Student: The target is proteasome subunit beta, with the sequence MDDDFKSELKNSILKTGTTILGIVCKDGVVMAADRQVTAGNFVMSKTFKKVNQINDYLVVSWTGGVADAQRLSKLIAAELRLKELRSKSRPSVKQSANLVASLTYSQIRQPSMLPNIVGTLIGGFNEDGSAELYTIEPAGSIIRVEDYDANFGSGMPYVLGLLERQYKPGLSVKEGVELAQEALKASTQRDVGSGYGIDVFTITKEGIKKVVEQEIQPTYKDKEK

The starting minibinder is GIEKERQEAIKNYFKLAKEALKWAFKKGFKKKSIKDRKKIKELLKKLKKLAKKYNLEDILFPKGLSEEQMLMITKLLFVKYVHFSKKGIIDLNQ

The two are predicted to dock like this:
Amino acid sequence: MDDDFKSELKNSILKTGTTILGIVCKDGVVMAADRQVTAGNFVMSKTFKKVNQINDYLVVSWTGGVADAQRLSKLIAAELRLKELRSKSRPSVKQSANLVASLTYSQIRQPSMLPNIVGTLIGGFNEDGSAELYTIEPAGSIIRVEDYDANFGSGMPYVLGLLERQYKPGLSVKEGVELAQEALKASTQRDVGSGYGIDVFTITKEGIKKVVEQEIQPTYKDKEK
Amino acid sequence: GIEKERQEAIKNYFKLAKEALKWAFKKGFKKKSIKDRKKIKELLKKLKKLAKKYNLEDILFPKGLSEEQMLMITKLLFVKYVHFSKKGIIDLNQ
Repeated sequence: MDDDFKSELKNSILKTGTTILGIVCKDGVVMAADRQVTAGNFVMSKTFKKVNQINDYLVVSWTGGVADAQRLSKLIAAELRLKELRSKSRPSVKQSANLVASLTYSQIRQPSMLPNIVGTLIGGFNEDGSAELYTIEPAGSIIRVEDYDANFGSGMPYVLGLLERQYKPGLSVKEGVELAQEALKASTQRDVGSGYGIDVFTITKEGIKKVVEQEIQPTYKDKEK
Repeated sequence: GIEKERQEAIKNYFKLAKEALKWAFKKGFKKKSIKDRKKIKELLKKLKKLAKKYNLEDILFPKGLSEEQMLMITKLLFVKYVHFSKKGIIDLNQ
């Protein structure tokens, strides 16, 4: 057994050390994530960007095989642009979610690469300014999210637990950003697979904006000075 | 909504997954006996067969996973689908 086999075995290890969430607000959608990539007990990255902006109106996050996210993002952007040109209208968030699911599912089913992507969270806004959140659950179904969801990852139980108690229908995007930060703080404090930073995006009729970009770093302090 | 056939697959999977998780976390974090480990392994094999029956094995049980990783994946799936059940997206109460 040579290094190529060992490399293939390592690449088959599922990377689920992550916290990613989405919150539906009255005036938009909030998507947020930590920055840590973990394989087993090893931190592979402290600065990884998990929310992928696809185009001017759509963001996608995946859990699992992080190495394919950039390629898949470019493919989705290209296919959405082609769809727009053929139909002479911009795809809706629902139409975009269906395309994301189709392309993501095709990647998972290919026999050459395992493990790959396990869960998908999709946020965007429609031409009428309405914002929507979709999840593709691990078995492949596309679900419109009415309130909140966490992507499939090690931090998911902490985020879902906090949001179950603190989410209120009709909250503003501003309140949603604060809630997302509290949920990610809860997860990064307890989940060894999540940490080192928080990214928060807002998705509104004014566009997609990264409104929080926060770094979490441990420090060594001398108490005897 | 989740389509009917997929809902039925998820229900059947999680009836078995609930038992596997119960055995995996029996007596909290204490070390498992040989008997307990054999039962967990048996249940995970049954879960894998059920996933294969529904053409979901390549998603739910990627190659190269340890028993511990498979249990973590099963736990996360359970948490996710309980969340969907609480929202009325699926019905796990059968």

All structures and binding outcomes here are predicted, not measured.

I only have budget for variants that improve binding. Does the binder mutation K86→G qualify?

Tutor: It doesn't; predicted binding drops sharply. K86, on the binder's fifth helix, forms a salt bridge with the target's E164, and with glycine no reliable complex emerges. Losing the charge probably matters, and glycine may also loosen the helix.

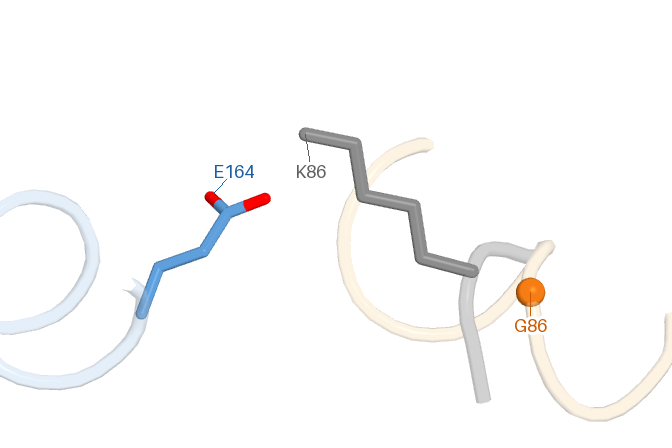
K86→G beside target E164, with the old side chain in gray, the new one in orange and target residues in blue. The close-ups each come from a single predicted structure, whose polar contacts are dashed; the discussion ignores those that don't recur across predictions.

Student: Is predicted binding worse or better with L76→F?

Tutor: Much worse. L76, on the same helix, rests against the target's F152, G153, S154, M156 and P157. Phenylalanine is also hydrophobic, but leaves the binder without a credible placement, so its rigid ring may fit this patch poorly.

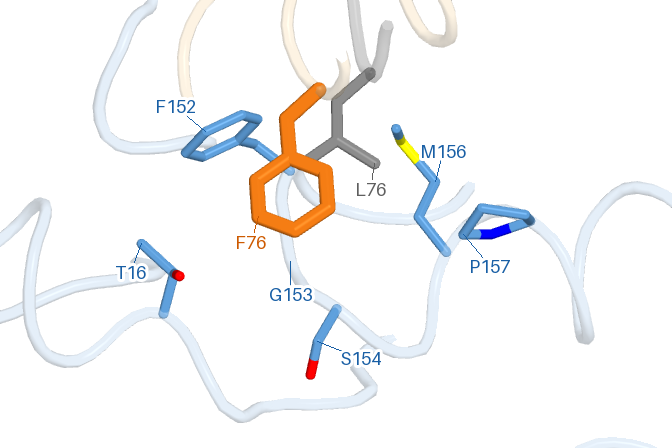
L76→F among target F152, G153, S154, M156 and P157.

Student: Is modelled binding lower or higher after R6→T and Y81→A together?

Tutor: Neither; essentially the same. R6, on the first helix, hydrogen bonds to target S141 and the backbone of A139, while Y81, on the fifth, hydrogen bonds to target E137. Neither shorter replacement keeps a lasting contact, so those bonds appear dispensable here. With no gain, the starting design remains the parent.

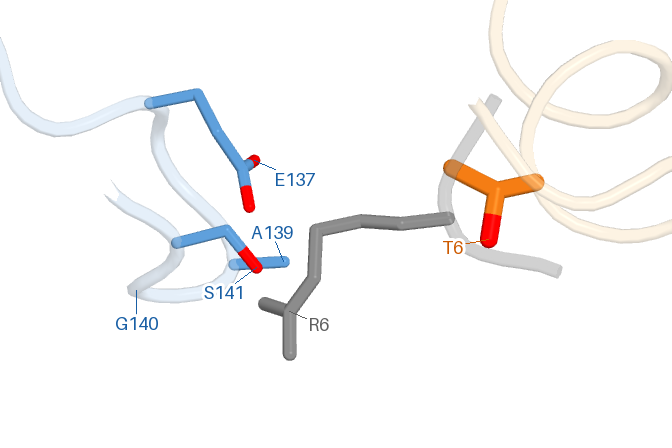
R6→T near target E137, A139, G140 and S141.

Student: Does K87→L help or hurt in the prediction?

Tutor: It hurts badly. Binder K87 lies against target D147 and Y148, making a salt bridge to the first and a hydrogen bond to the second. Leucine's side chain can make neither, which plausibly explains why no dependable binding mode is found.

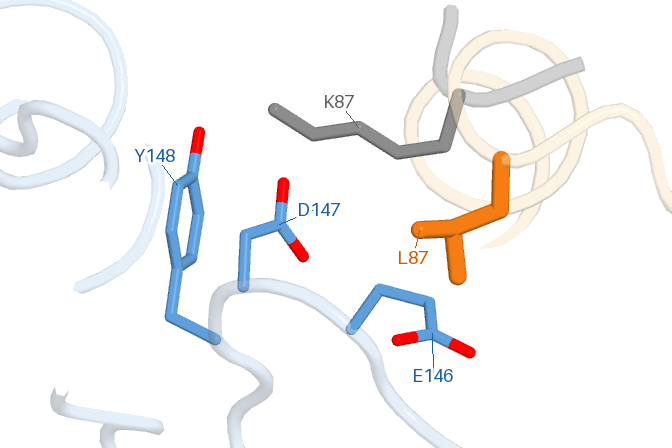
K87→L beside target E146, D147 and Y148.

Student: Would you expect R6→N with D58→L to destabilise the complex?

Tutor: Yes, it is likely to be severely destabilised, and the binder's position becomes uncertain. Besides shortening R6, this removes the salt bridge between D58, on the fourth helix, and target R109. Since R6 could be replaced earlier, I suspect D58→L, but this round cannot separate them.

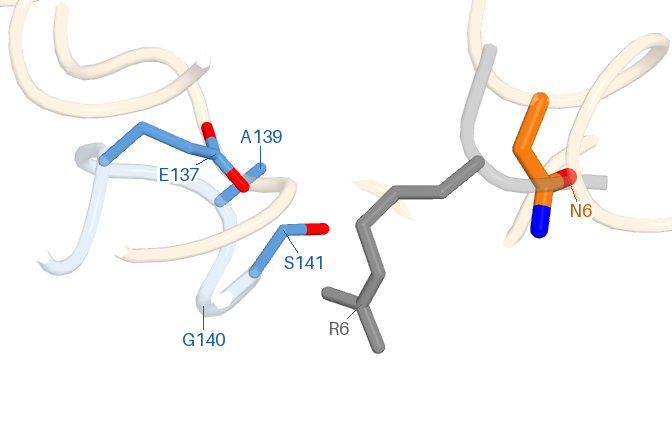
R6→N, overlaid on the parent's pose, near target A139, G140 and S141.

Student: Good or bad for predicted binding: K86→W?

Tutor: Very bad, with no convincing complex. Tryptophan supplies the bulk that glycine lacked, yet neither can form a salt bridge with target E164. That points to the positive charge as what counts.

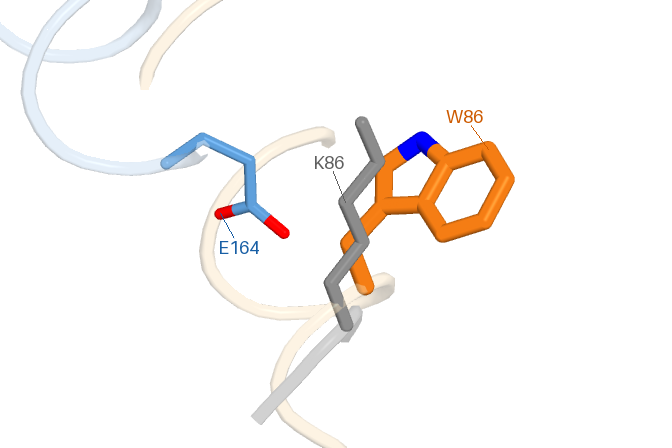
K86→W beside target E164.

Student: Does I73→L with K87→W earn a place in my budget?

Tutor: It doesn't; computed binding falls steeply, and no trustworthy pose remains. I73, on the fifth helix, only grazes target F152, while K87→W gives up the charge facing target D147. That echoes the leucine result at 87, though I73→L may contribute.

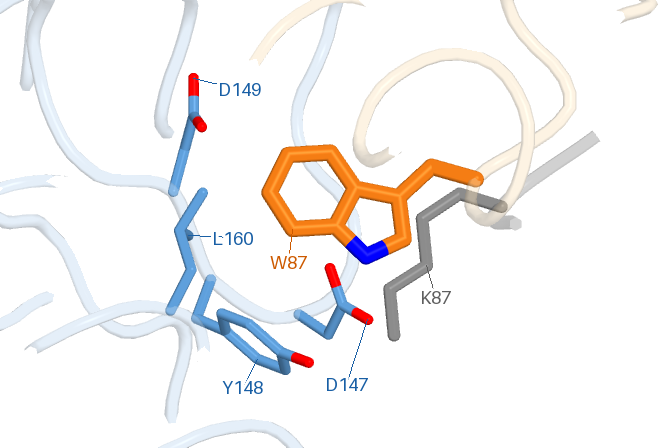
K87→W, overlaid on the parent's pose, near target D147, Y148 and D149.

Student: Is predicted binding worse or better with I2→L and K63→E?

Tutor: Neither; about unchanged. I2, on the first helix, touches target S141 and I143, and leucine holds no consistent contact there. Binder position 63, in a loop, makes no stable contact with either charge. Neither residue seems essential, and the parent stays.

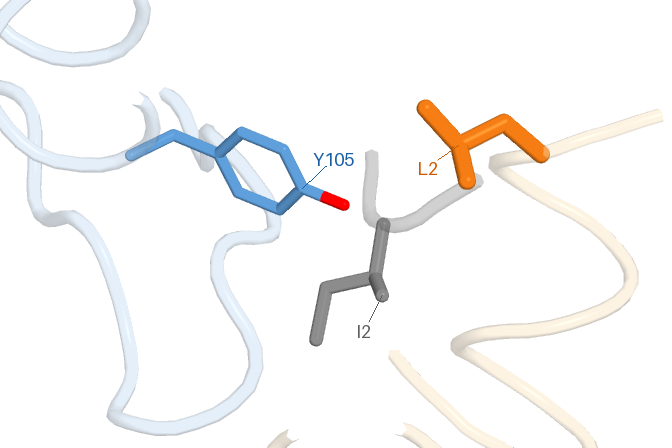
I2→L near target Y105, with the old binder overlaid on the new pose.

Student: Is modelled binding lower or higher after Y81→N?

Tutor: Far lower, with no reliable placement. The tyrosine's packing and hydrogen bond with target E137 cannot be the whole explanation, since alanine lost them harmlessly alongside R6→T. Asparagine favors helices much less than alanine does, so it may disturb the fifth helix.

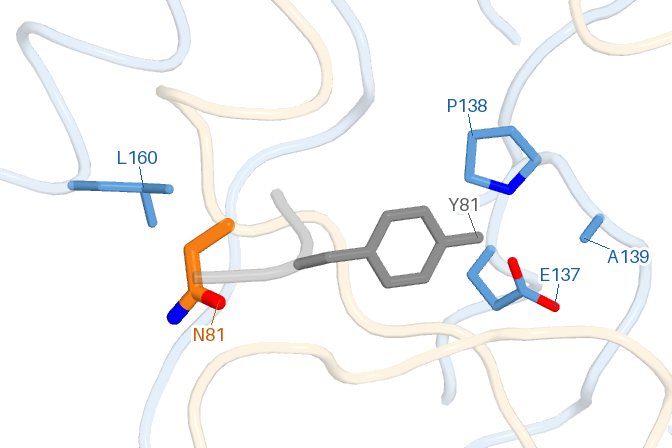
Y81→N, overlaid on the parent's pose, near target E137, P138 and A139.

Student: Do H83→K and I89→M help or hurt?

Tutor: They are predicted to hurt greatly, leaving the binding mode unresolved. Binder H83 sits against target Y148 and L160 and hydrogen bonds to D149; I89, in the following loop, meets target I143. Longer, more flexible side chains may fit these spots less snugly, but either mutation could be responsible.

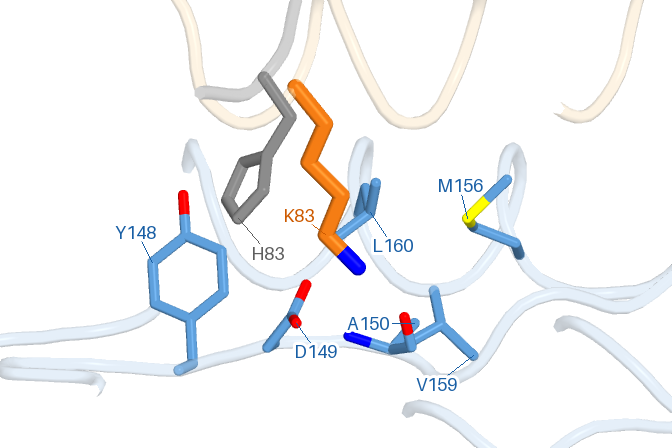
H83→K, overlaid on the parent's pose, near target Y148, D149 and L160.

Student: Would you expect L76→E with L77→I to destabilise the complex?

Tutor: Yes, it is likely destabilised. Of the target patch that L76 covered, glutamate keeps only G153. Binder L77 lay against target P138 and F152, whereas isoleucine merely brushes F152. The binder shifts, and its N55 loses a backbone hydrogen bond to target R109. A charge probably suits this largely nonpolar surface poorly, though both mutations reduce packing.

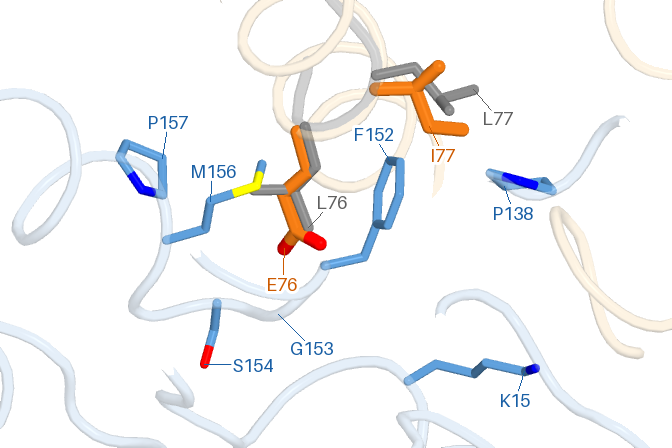
L76→E and L77→I near target P138, F152, G153, M156 and P157.

Student: Good or bad for predicted binding: K31→L with D36→N?

Tutor: Very good, and this becomes the parent. Neither position 31, on the second helix, nor 36, in a loop, holds a contact with the target before or after. The binder nevertheless repositions: its I2 and E5 now meet target Y105, and its R6 meets target A101 while giving up the hydrogen bond to S141. Removing these charges may act through the binder's own structure, but the contacts don't reveal how, or which mutation matters.

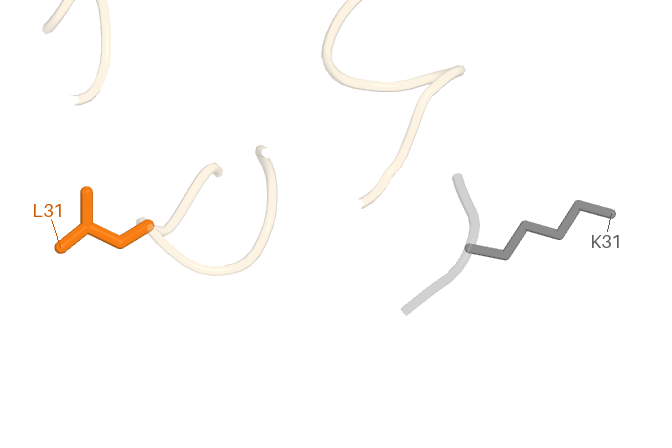
K31→L, with the old binder overlaid on the new pose and no target residue close enough to draw.

Student: Does A17→R qualify for my budget?

Tutor: It qualifies; predicted binding goes up, and it joins K31→L and D36→N in the parent. Alanine on the first helix made no lasting contact, whereas arginine reaches target E137 and forms a salt bridge. Binder Y13 and K80 lose their bonds to E137, while binder H83 gains a hydrogen bond to target D149. Arginine seems the better partner for that glutamate.

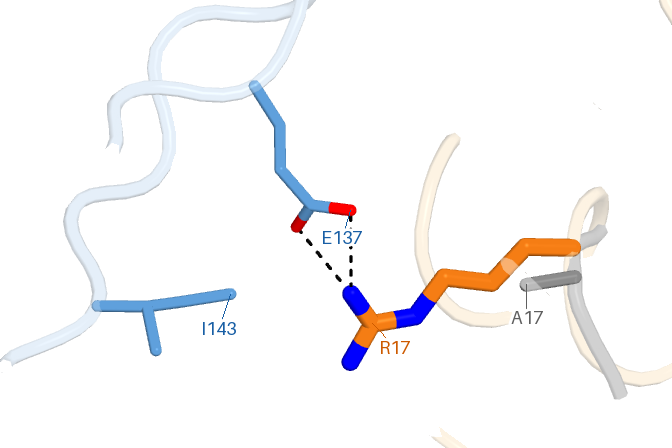
A17→R beside target E137 and I143.

Student: Is predicted binding worse or better with I34→L and L60→T?

Tutor: Much worse, and no credible complex forms in the model. In the parent, I34 on the second helix leans on target P157, and L60 on the fourth leans on target P138. Reshaping one side chain and making the other smaller and polar may spoil the fit to these prolines, but their effects can't be separated.

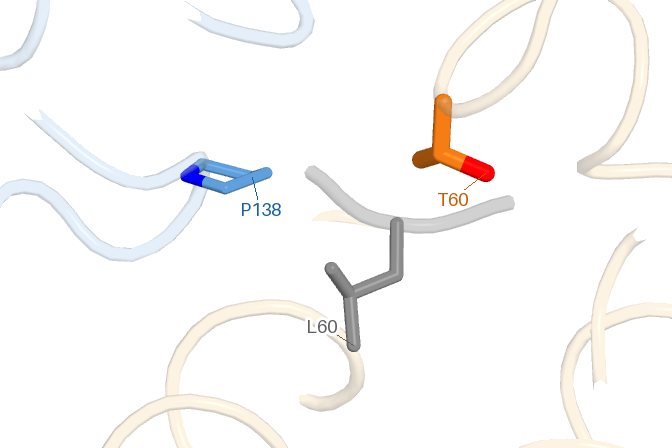
L60→T beside target P138.

Student: Is modelled binding lower or higher after I59→G and K86→Q?

Tutor: Lower. I59, on the fourth helix, nestles against target Y105, R109 and P138, while glycine only skims I108 and P138. Glutamine at binder position 86 loses the salt bridge and hardly reaches target E164. Both losses could contribute.

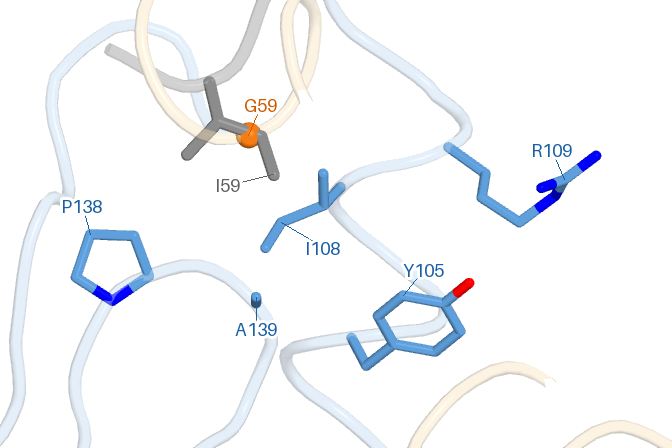
I59→G among target Y105, I108, R109 and P138.

Student: Do R17→Q and L76→N help or hurt the prediction?

Tutor: They hurt. Glutamine reduces the salt bridge with target E137 to a hydrogen bond. Asparagine still touches target F152 and M156 and adds a hydrogen bond to the backbone of G153, but binder H83 loses its bond to target D149. Neutral amides seem poor substitutes for charge and hydrophobic packing, though the share of each is unknown.

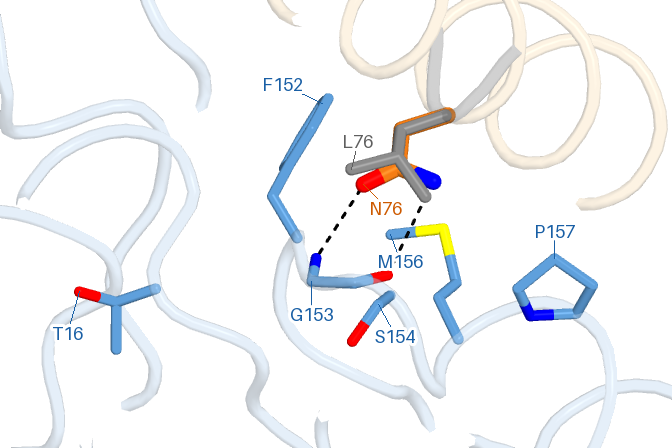
L76→N among target F152, G153, S154, M156 and P157.

Student: Would you expect L56→F with F84→Y to destabilise the complex?

Tutor: Yes, it is likely to be strongly destabilised. L56, on the fourth helix, just brushes target R109, and phenylalanine makes no stable contact. Binder F84 rests on target E137 and I143; tyrosine keeps I143 and adds hydrogen bonds to target T135 and D149. However, binder I2 and E5 leave target Y105, and binder I59 leaves P138. That lost packing may outweigh the new bonds, whichever mutation causes it.

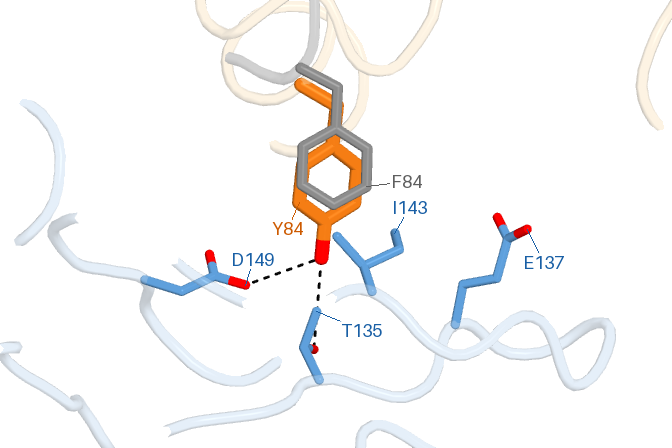
F84→Y among target T135, E137, I143 and D149.

Student: Which design comes out best overall?

Tutor: The one carrying K31→L, D36→N and A17→R, which is predicted to bind far better than the start, with a confidently modelled interface. Its sequence is GIEKERQEAIKNYFKLRKEALKWAFKKGFKLKSIKNRKKIKELLKKLKKLAKKYNLEDILFPKGLSEEQMLMITKLLFVKYVHFSKKGIIDLNQ

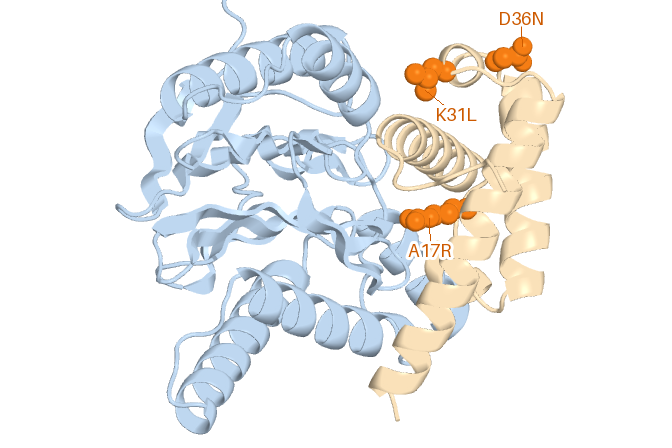
The final complex, with the target in pale blue, the binder in pale orange and side chains that differ from the start as orange spheres.

Student: So what does this target want from a binder?

Tutor: The predictions favor positive side chains facing its acidic residues: binder K86 at target E164, K87 at D147 and R17 at E137, each supported by a single mutation. Binder K80 also pairs with target D149, and D58 with R109, though neither is tested alone.

They also favor well-fitted hydrophobic side chains, most clearly leucine at binder position 76 against target F152, G153 and M156. Paired mutations suggest keeping binder I59 and L60 on target P138, I34 on P157, L77 on F152, H83 on Y148 and L160, and F84 and I89 on I143. The best design also lays its first helix against target Y105 and carries L31 and N36 away from the interface.

In the binder, the predictions argue against neutralising those salt bridges, putting an aromatic ring or polar group at 76, or placing asparagine at 81. They also caution against assuming that extra hydrogen bonds will make up for lost packing.